# Refining a nanobody against RuvA

A phenylalanine stands on a helix of the Bacteroidota protein RuvA, offering a binder an aromatic surface right beside a charged glutamate. RuvA helps drive the branch migration of Holliday junctions.

Target sequence: MYYFLEGTVEYLQPTQCVLNVNGVGWQLQISVFTFEKLVVGQKFRLFTHLIVREDAHVLYGFLSESEREIFQQLISVSGVGANTARLILSHLRVDELVEVIASGNVNRLKAVKGIGAKTAERLIIDLRDKVASITENYAVKSTTSNTKAAKDALSALEVLGYPRPVASKVVDKIVQENPFLDVESIIKLALKNL

Starting nanobody: QVQLVESGGGLVQAGGSLRLSCAASGSISEMLGMGWYRQAPGKQRELVAAITSRGYTKYADSVKGRFTLSRDNAKNTVYLQMNSLKPEDTAVYYCNVALVYEYWGQGTQVTVSS

Here is the predicted structure of the unmutated complex.
Amino acid sequence: MYYFLEGTVEYLQPTQCVLNVNGVGWQLQISVFTFEKLVVGQKFRLFTHLIVREDAHVLYGFLSESEREIFQQLISVSGVGANTARLILSHLRVDELVEVIASGNVNRLKAVKGIGAKTAERLIIDLRDKVASITENYAVKSTTSNTKAAKDALSALEVLGYPRPVASKVVDKIVQENPFLDVESIIKLALKNL
Amino acid sequence: QVQLVESGGGLVQAGGSLRLSCAASGSISEMLGMGWYRQAPGKQRELVAAITSRGYTKYADSVKGRFTLSRDNAKNTVYLQMNSLKPEDTAVYYCNVALVYEYWGQGTQVTVSS
Repeated sequence: MYYFLEGTVEYLQPTQCVLNVNGVGWQLQISVFTFEKLVVGQKFRLFTHLIVREDAHVLYGFLSESEREIFQQLISVSGVGANTARLILSHLRVDELVEVIASGNVNRLKAVKGIGAKTAERLIIDLRDKVASITENYAVKSTTSNTKAAKDALSALEVLGYPRPVASKVVDKIVQENPFLDVESIIKLALKNL
Repeated sequence: QVQLVESGGGLVQAGGSLRLSCAASGSISEMLGMGWYRQAPGKQRELVAAITSRGYTKYADSVKGRFTLSRDNAKNTVYLQMNSLKPEDTAVYYCNVALVYEYWGQGTQVTVSS
């Protein structure tokens, strides 16, 4: 239903955020890693997954399509609900999760609250082939998007008259700390530091 | 079940300092984050400072450089050192512990007189 929401972060907690999208406040459940990357007052695009319960609609938000796809695969496994999947993605980055599943590391999965041996084994068996495919797409998309946005931001700063060596330093630091920002956000942050 | 005890609020003159403390007891083994939020009358509750389970610390822009969050893991306690206090810092300060869901303390009043 909702593919993504793009708006300004109005409220932020380790477990949730609110995006202001043209005056509509959208509450999204998020991972700790997403919390760390979001900045109150700045614009982000979050890819979404809607869970409909009898008395509630719960929207989950992700910084990338591949993270959302991995979340969707996690909740497809018997014994793994949406909150458990969010906990998994709060303890393991996407690349770590793929390695844990591929190597059959039951103990690493059991370390997440709510995951016993049976569920950890089910996760490994059910997802081994699926998560590797997703991360191949993730790596390609992330590299392309990050490189292009940084390049475009640097070009814009040069047009505005900033020396390339100074602008490049600032842009590189911003992208390292915030790898999913769009060009406009990179420029805004860079101008604060030039 | 998690129990939160805040302390350290009070009345202070502008430019002064206070140190807030929040001790968490109960089952917090899968804590995703701990921190401080504040609510002034008629306003929404806002993030002041939080530390994640990974040790990442986030501050509101309005308090950066003036407030310092620290954690004593042995006591499951977070501290908020508030320096250079301004009248706009006047609010009820709430401790928050984020597990799967959020737990809130009862709040401690901080009042900064001009």

All structures and outcomes here are computed, so real binding may differ. Numbering is sequential along each chain, with no antibody scheme. Residues belong to the nanobody unless marked as the target's. Each variant is built on the running best, initially the starting nanobody.

## 1. Y56W

Y56, in CDR2, rests against target E36 and hydrogen bonds to its backbone. Scored against the target, Y56W gives a large loss in predicted affinity. No reliable pose emerges, perhaps because the indole is too bulky here.

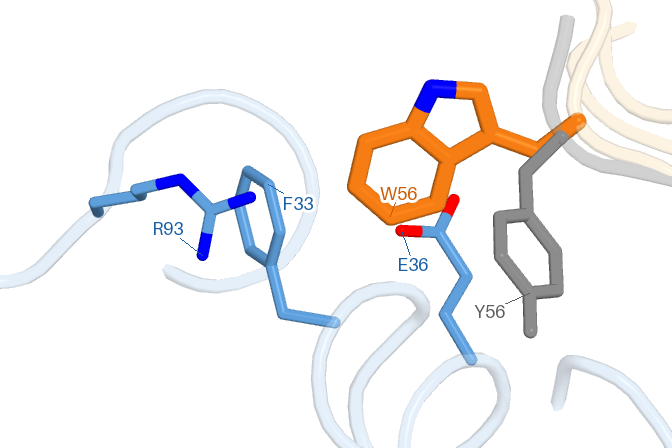
Y56W laid onto the earlier pose near target F33, E36 and R93, with the old side chain gray, the new one orange and target residues blue. These views use one predicted model apiece and draw its polar contacts as dashes; the description keeps to bonds found in a majority of the models.

## 2. E102R

E102, in CDR3, hydrogen bonds to target Q13, T15 and Q16. Against the running best, E102R likely loses heavily on binding. The model cannot place it confidently. A long hydrogen bond donor is probably a poor substitute for a compact acceptor.

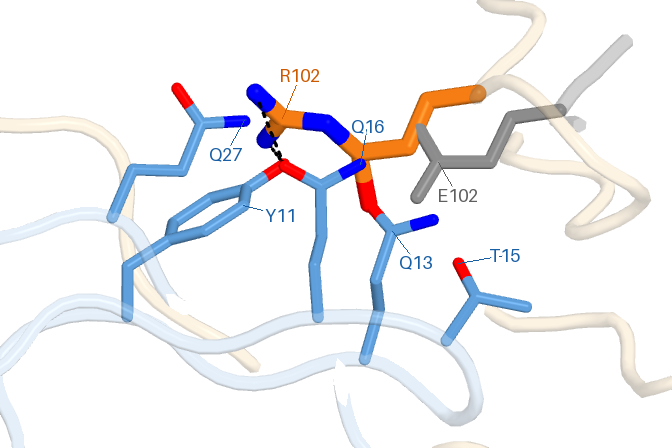
E102R beside target Q13, T15 and Q16.

## 3. R54W

R54, in CDR2, touches target F33 and forms a salt bridge with target E36, but lies near the like charge of target R93. The computed outcome for R54W is flat for binding. Tryptophan settles against target V32, S90 and H91, where packing may offset the lost bridge. R54 stays.

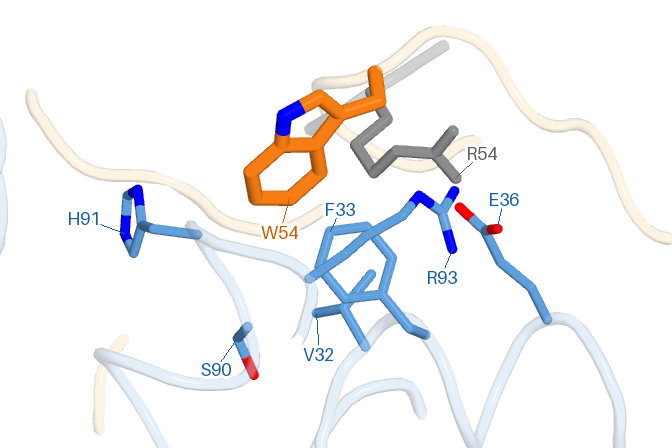
R54W among target V32, E36, S90 and H91.

## 4. K58F

K58, in CDR2, lies against target L12, F35 and E36 and hydrogen bonds to the target backbone at E36 and L38. Swapped in, K58F severely impairs predicted binding. The pose becomes uncertain, possibly because nothing in this variant makes up for those bonds.

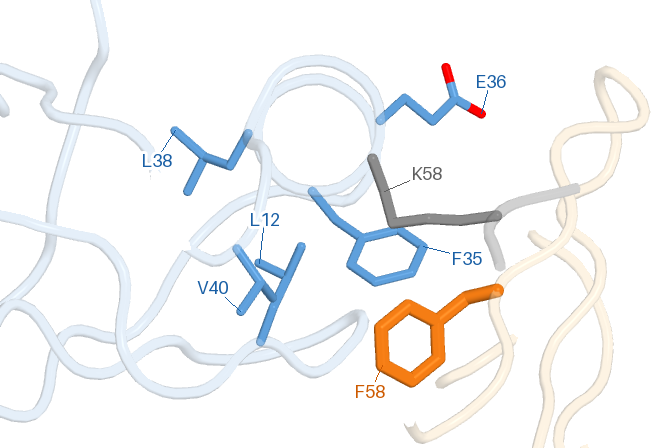
K58F near target L12, F35, E36 and L38.

## 5. L32V

L32, in CDR1, contacts target V32 and L87. The predicted verdict on L32V is inconsequential. The shorter side chain loses target L87 but keeps target V32, while framework L47 gains target F35. A smaller hydrophobic residue apparently suffices, though L32 is retained.

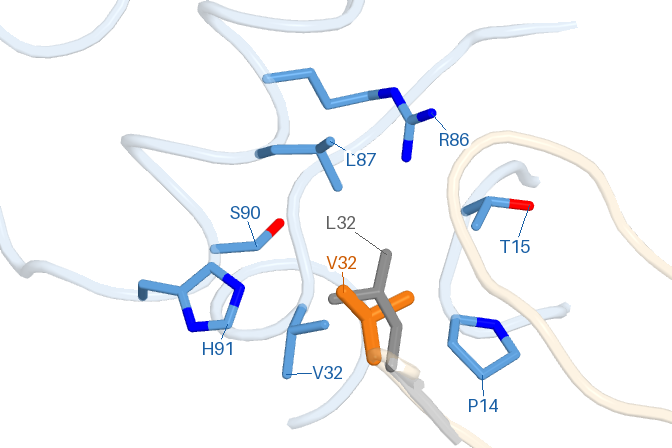
L32V near target V32 and L87.

## 6. E30R

E30, in CDR1, hydrogen bonds to target H91 and touches target K113. Variant E30R shows a gain in predicted affinity and becomes the running best.

Arginine packs against target A111 and K113 and hydrogen bonds to the target backbone at K110 and A111. Its reach to those carbonyls probably matters more than the nearby positive charges. Meanwhile, L32 gains target S90 and H91, and R54 exchanges target E36 for a salt bridge with target E96 and a bond to the backbone of target H91.

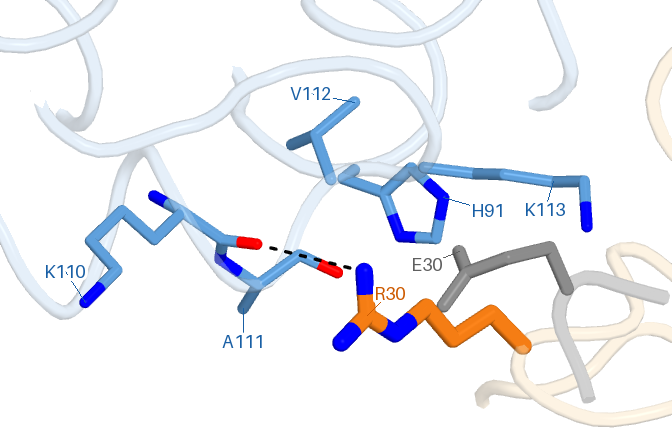
E30R beside target H91, K110, A111 and K113.

## 7. L32E, T52P, R54K and Y56D

L32 and R54 hold the contacts just described, and Y56 still meets target E36. T52, in CDR2, touches target V32 and F35 and hydrogen bonds to target E36. Against the running best, the four changes likely lose badly. With no dependable pose, blame cannot be assigned, though acids near target V32 and E36 and a loop-constraining proline are all plausible liabilities.

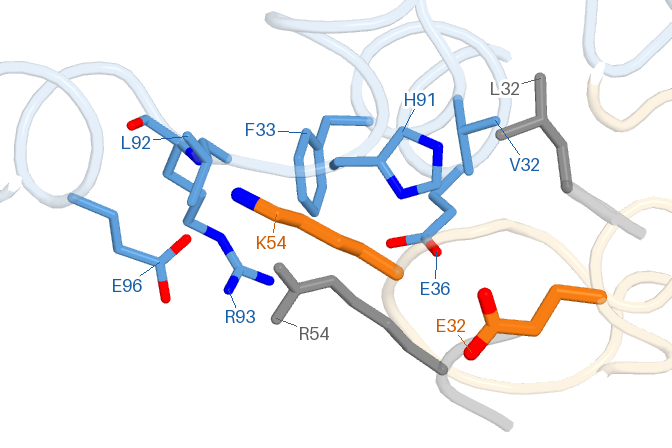
L32E and R54K laid onto the earlier pose near target V32, H91 and E96.

## 8. E102Q

E102 now packs against target Q13 and T15, bonding to both the side chain and backbone of the latter. The computed outcome for E102Q is negative for binding. Glutamine bonds to both target residues but loses the backbone bond, and R54 swings back to target E36. The charged carboxylate may be the better acceptor here.

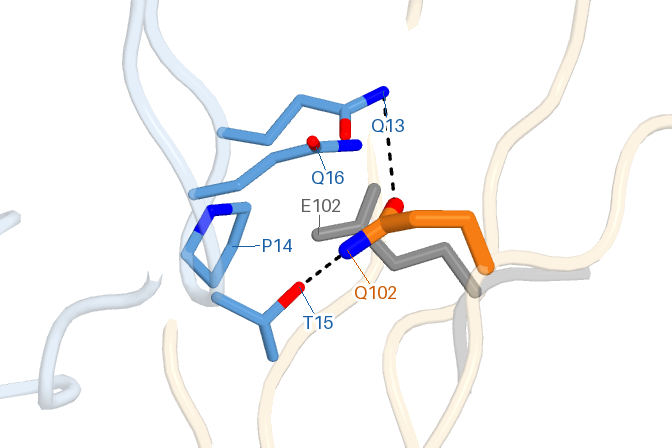
E102Q beside target Q13 and T15.

## 9. T52K

T52 sits against target V32, F35 and E36. Swapped into the running best, T52K sharply impairs modelled binding and leaves no trustworthy pose. Despite the neighboring acid, this partly hydrophobic spot seems unsuited to a long, charged side chain.

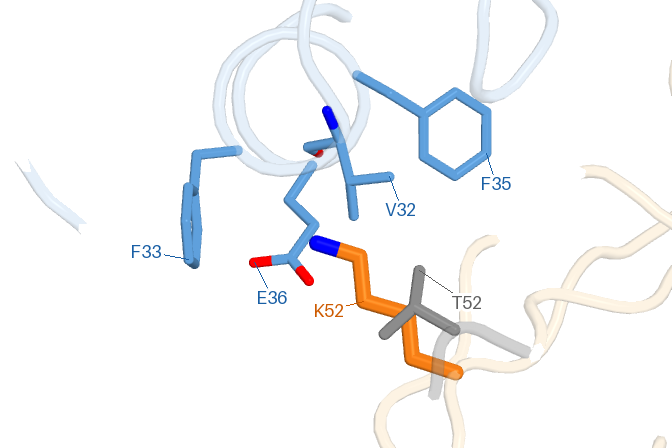
T52K laid onto the earlier pose near target V32, F35 and E36.

## 10. T52I and Y56F

T52 and Y56 each hydrogen bond to target E36. For T52I with Y56F, the predicted verdict is neutral. Both bonds vanish, but I52 still packs against target V32 and F35, and F56 against target E36. Fit appears to matter more than either hydroxyl. Neither change is kept from this variant.

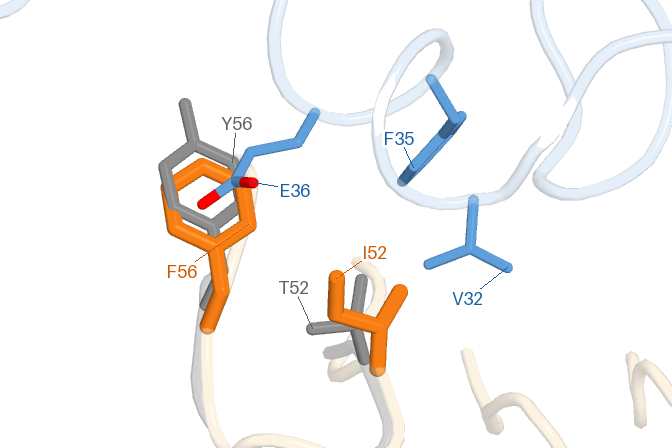
T52I and Y56F against target V32, F35 and E36.

## 11. Y56I and E102Q

Y56 contacts target E36, and E102 holds target T15. Together, Y56I and E102Q give a loss in predicted affinity. I56 keeps the packing, but both positions lose their bonds to the target backbone. E102Q was unfavorable alone and could account for the result.

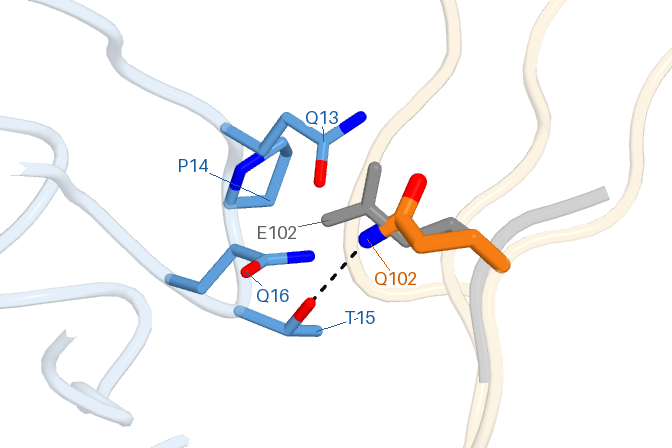
E102Q near target Q13, P14 and T15.

## 12. Y56F and V100D

Y56 bonds to target E36. V100, in CDR3, touches target K113 and makes a backbone hydrogen bond with target R86. Against the running best, Y56F with V100D likely wins on binding, and both carry forward.

F56 still rests on target E36. D100 adds a salt bridge with target K113 and a backbone hydrogen bond with target N83. An acid plausibly suits this basic patch, although neither change is tested alone.

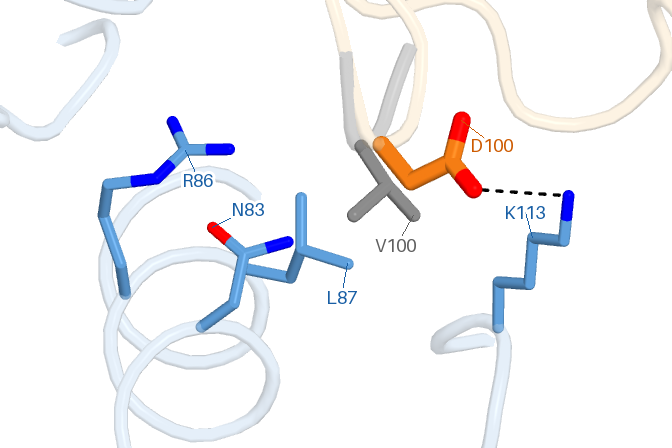
V100D near target N83, R86 and K113, with the old binder laid onto the new pose.

## 13. L99G and Y101R

In CDR3, L99 grazes target L87, while Y101 brushes target T15 and N83. The computed outcome for L99G with Y101R is negative. G99 makes only glancing contacts and R101 no lasting ones. Elsewhere, A50 leaves target F35 and R54 returns from target E96 to E36, so the cost may be indirect.

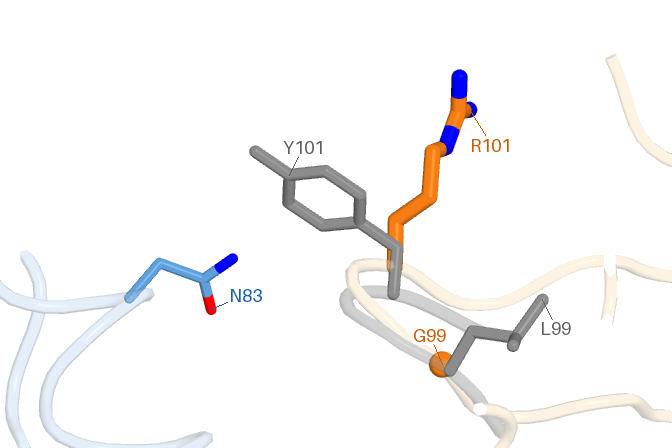
L99G and Y101R near target N83.

## 14. G33A and K58W

G33, in CDR1, has no stable target contact, while K58 bonds to the target backbone beside F35. Swapped in, G33A and K58W weaken predicted binding. A33 reaches target P14 and W58 meets target F35, but the pose shifts. Framework Y37 loses target L12 and Q13, and L32 loses target V32, suggesting that the added bulk displaces other contacts.

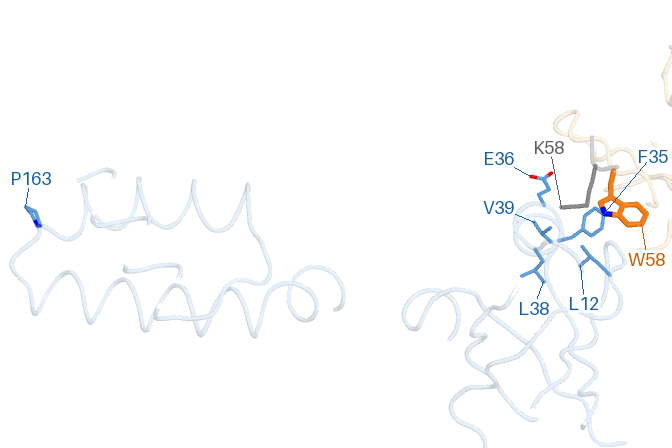
K58W near target L12, F35 and E36.

## 15. R30F, F56Y, T57D and K58R

R30 now bonds to the target backbone at A111 and V112, and K58 at E36 and L38. F56 touches target E36, and T57 makes no steady contact. The predicted verdict on R30F, F56Y, T57D and K58R is strongly detrimental.

F30 packs but cannot make arginine's bonds, and R58 keeps only the bond to target L38. Y56 regains its bond, while D57 stays unengaged. The losses at 30 and 58 are plausible causes, but neither is isolated.

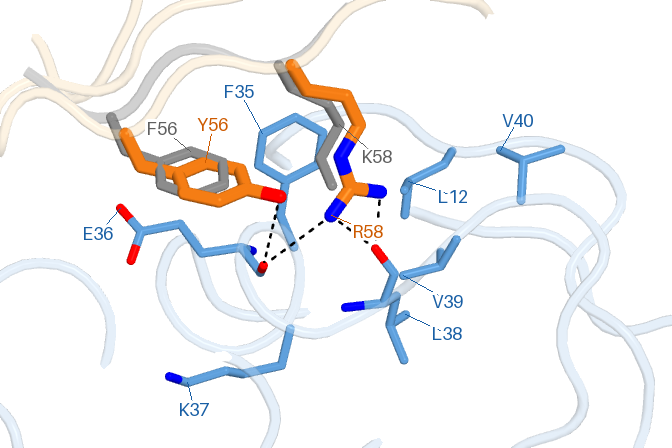
K58R and F56Y near target F35, E36 and L38.

## 16. F56M, T57L, D100S and Y101N

F56 touches target E36 and D100 pairs with target K113, whereas T57 and Y101 contribute little contact. Variant F56M, T57L, D100S and Y101N shows essentially unchanged predicted affinity and is not kept.

M56 preserves the packing, and L57 and N101 remain unengaged. S100 loses the salt bridge but keeps the backbone bond with target R86 and touches target L87. The bridge thus seems dispensable in this combination.

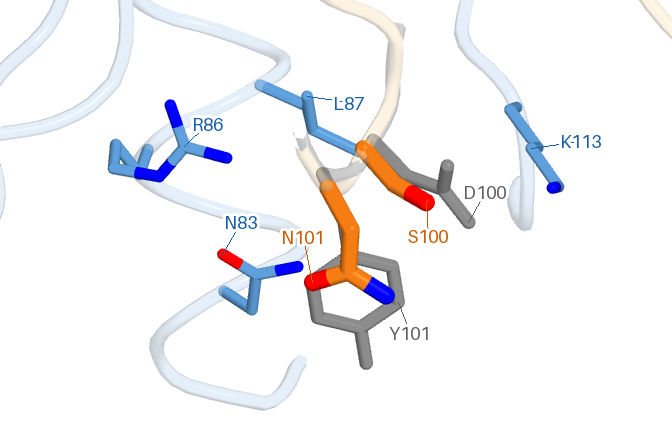
D100S and Y101N near target R86, L87 and K113.

## 17. K58W and Y101R

K58 spans target L12, F35 and E36, and Y101 skims target T15 and N83. Against the running best, K58W with Y101R likely loses by a wide margin. No convincing pose forms, so contacts cannot explain the result.

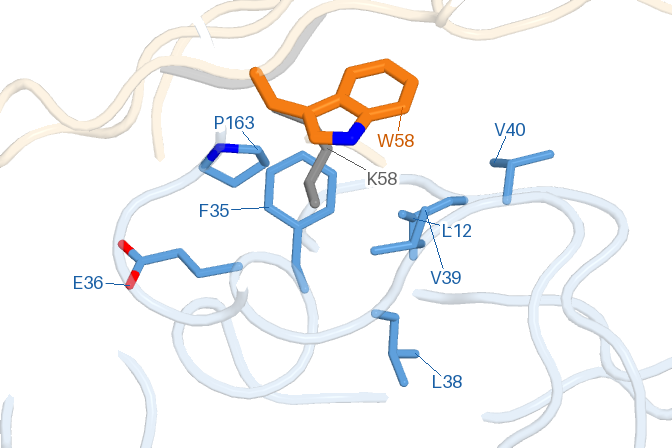
K58W laid onto the earlier pose near target L12, F35 and L38.

## 18. G33A, K58W, L99G and Y101R

K58 holds the target backbone, L99 and Y101 touch the target only lightly, and G33 has no steady partner. For G33A, K58W, L99G and Y101R together, the computed outcome is positive, and all four are kept.

A33 meets target P14, W58 packs against target L12 and F35, and F56 gains target F35. G99 and R101 still make little or no contact. The pairs from variants 13 and 14 each lose in prediction, yet succeed together. Perhaps trimming residue 99 makes room for the added bulk, though the contacts do not establish this.

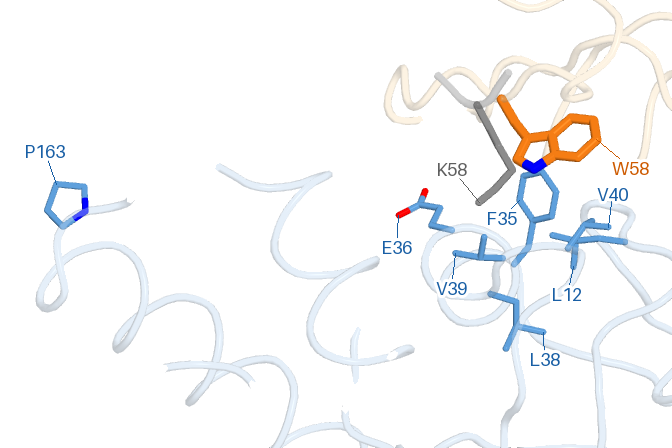
K58W beside target L12 and F35.

## What this target wants

The overall best is variant 18, carrying E30R, G33A, Y56F, K58W, L99G, V100D and Y101R. Its modelled interface is confident, and its predicted binding is far better than the start's.

Final sequence: QVQLVESGGGLVQAGGSLRLSCAASGSISRMLAMGWYRQAPGKQRELVAAITSRGFTWYADSVKGRFTLSRDNAKNTVYLQMNSLKPEDTAVYYCNVAGDREYWGQGTQVTVSS

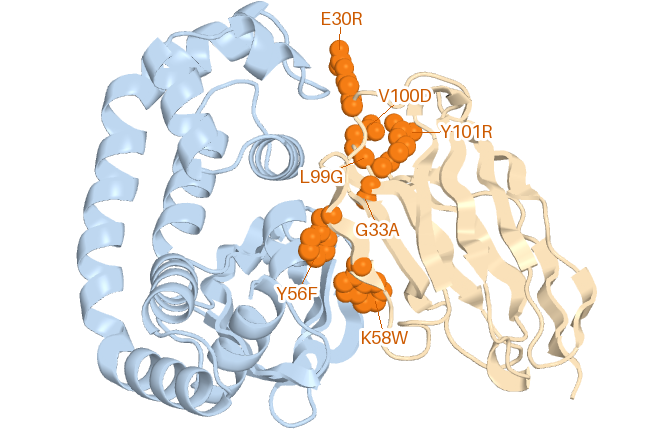
The final complex, with the target pale blue, the binder pale orange and changed side chains as orange spheres.

The predictions favor hydrophobic cover for target L12, V32 and F35, supplied by L32, L47, T52, F56 and W58. Position 52 suits a compact, branched residue, and 56 accepts tyrosine, phenylalanine or methionine. Position 58 favors lysine unless tryptophan comes with its accompanying changes at 33, 99 and 101.

Around that patch, they favor arginine at 30, near the target backbone around A111, and glutamate at 102, bonding to target T15. Aspartate at 100 complements target K113, although serine can serve in combination. Position 54 tolerates arginine or tryptophan.

The models argue against lysine at 52, tryptophan at 56, phenylalanine alone at 58, and arginine or glutamine at 102. They also caution against discarding a change for good, since its predicted effect can depend on the changes made with it.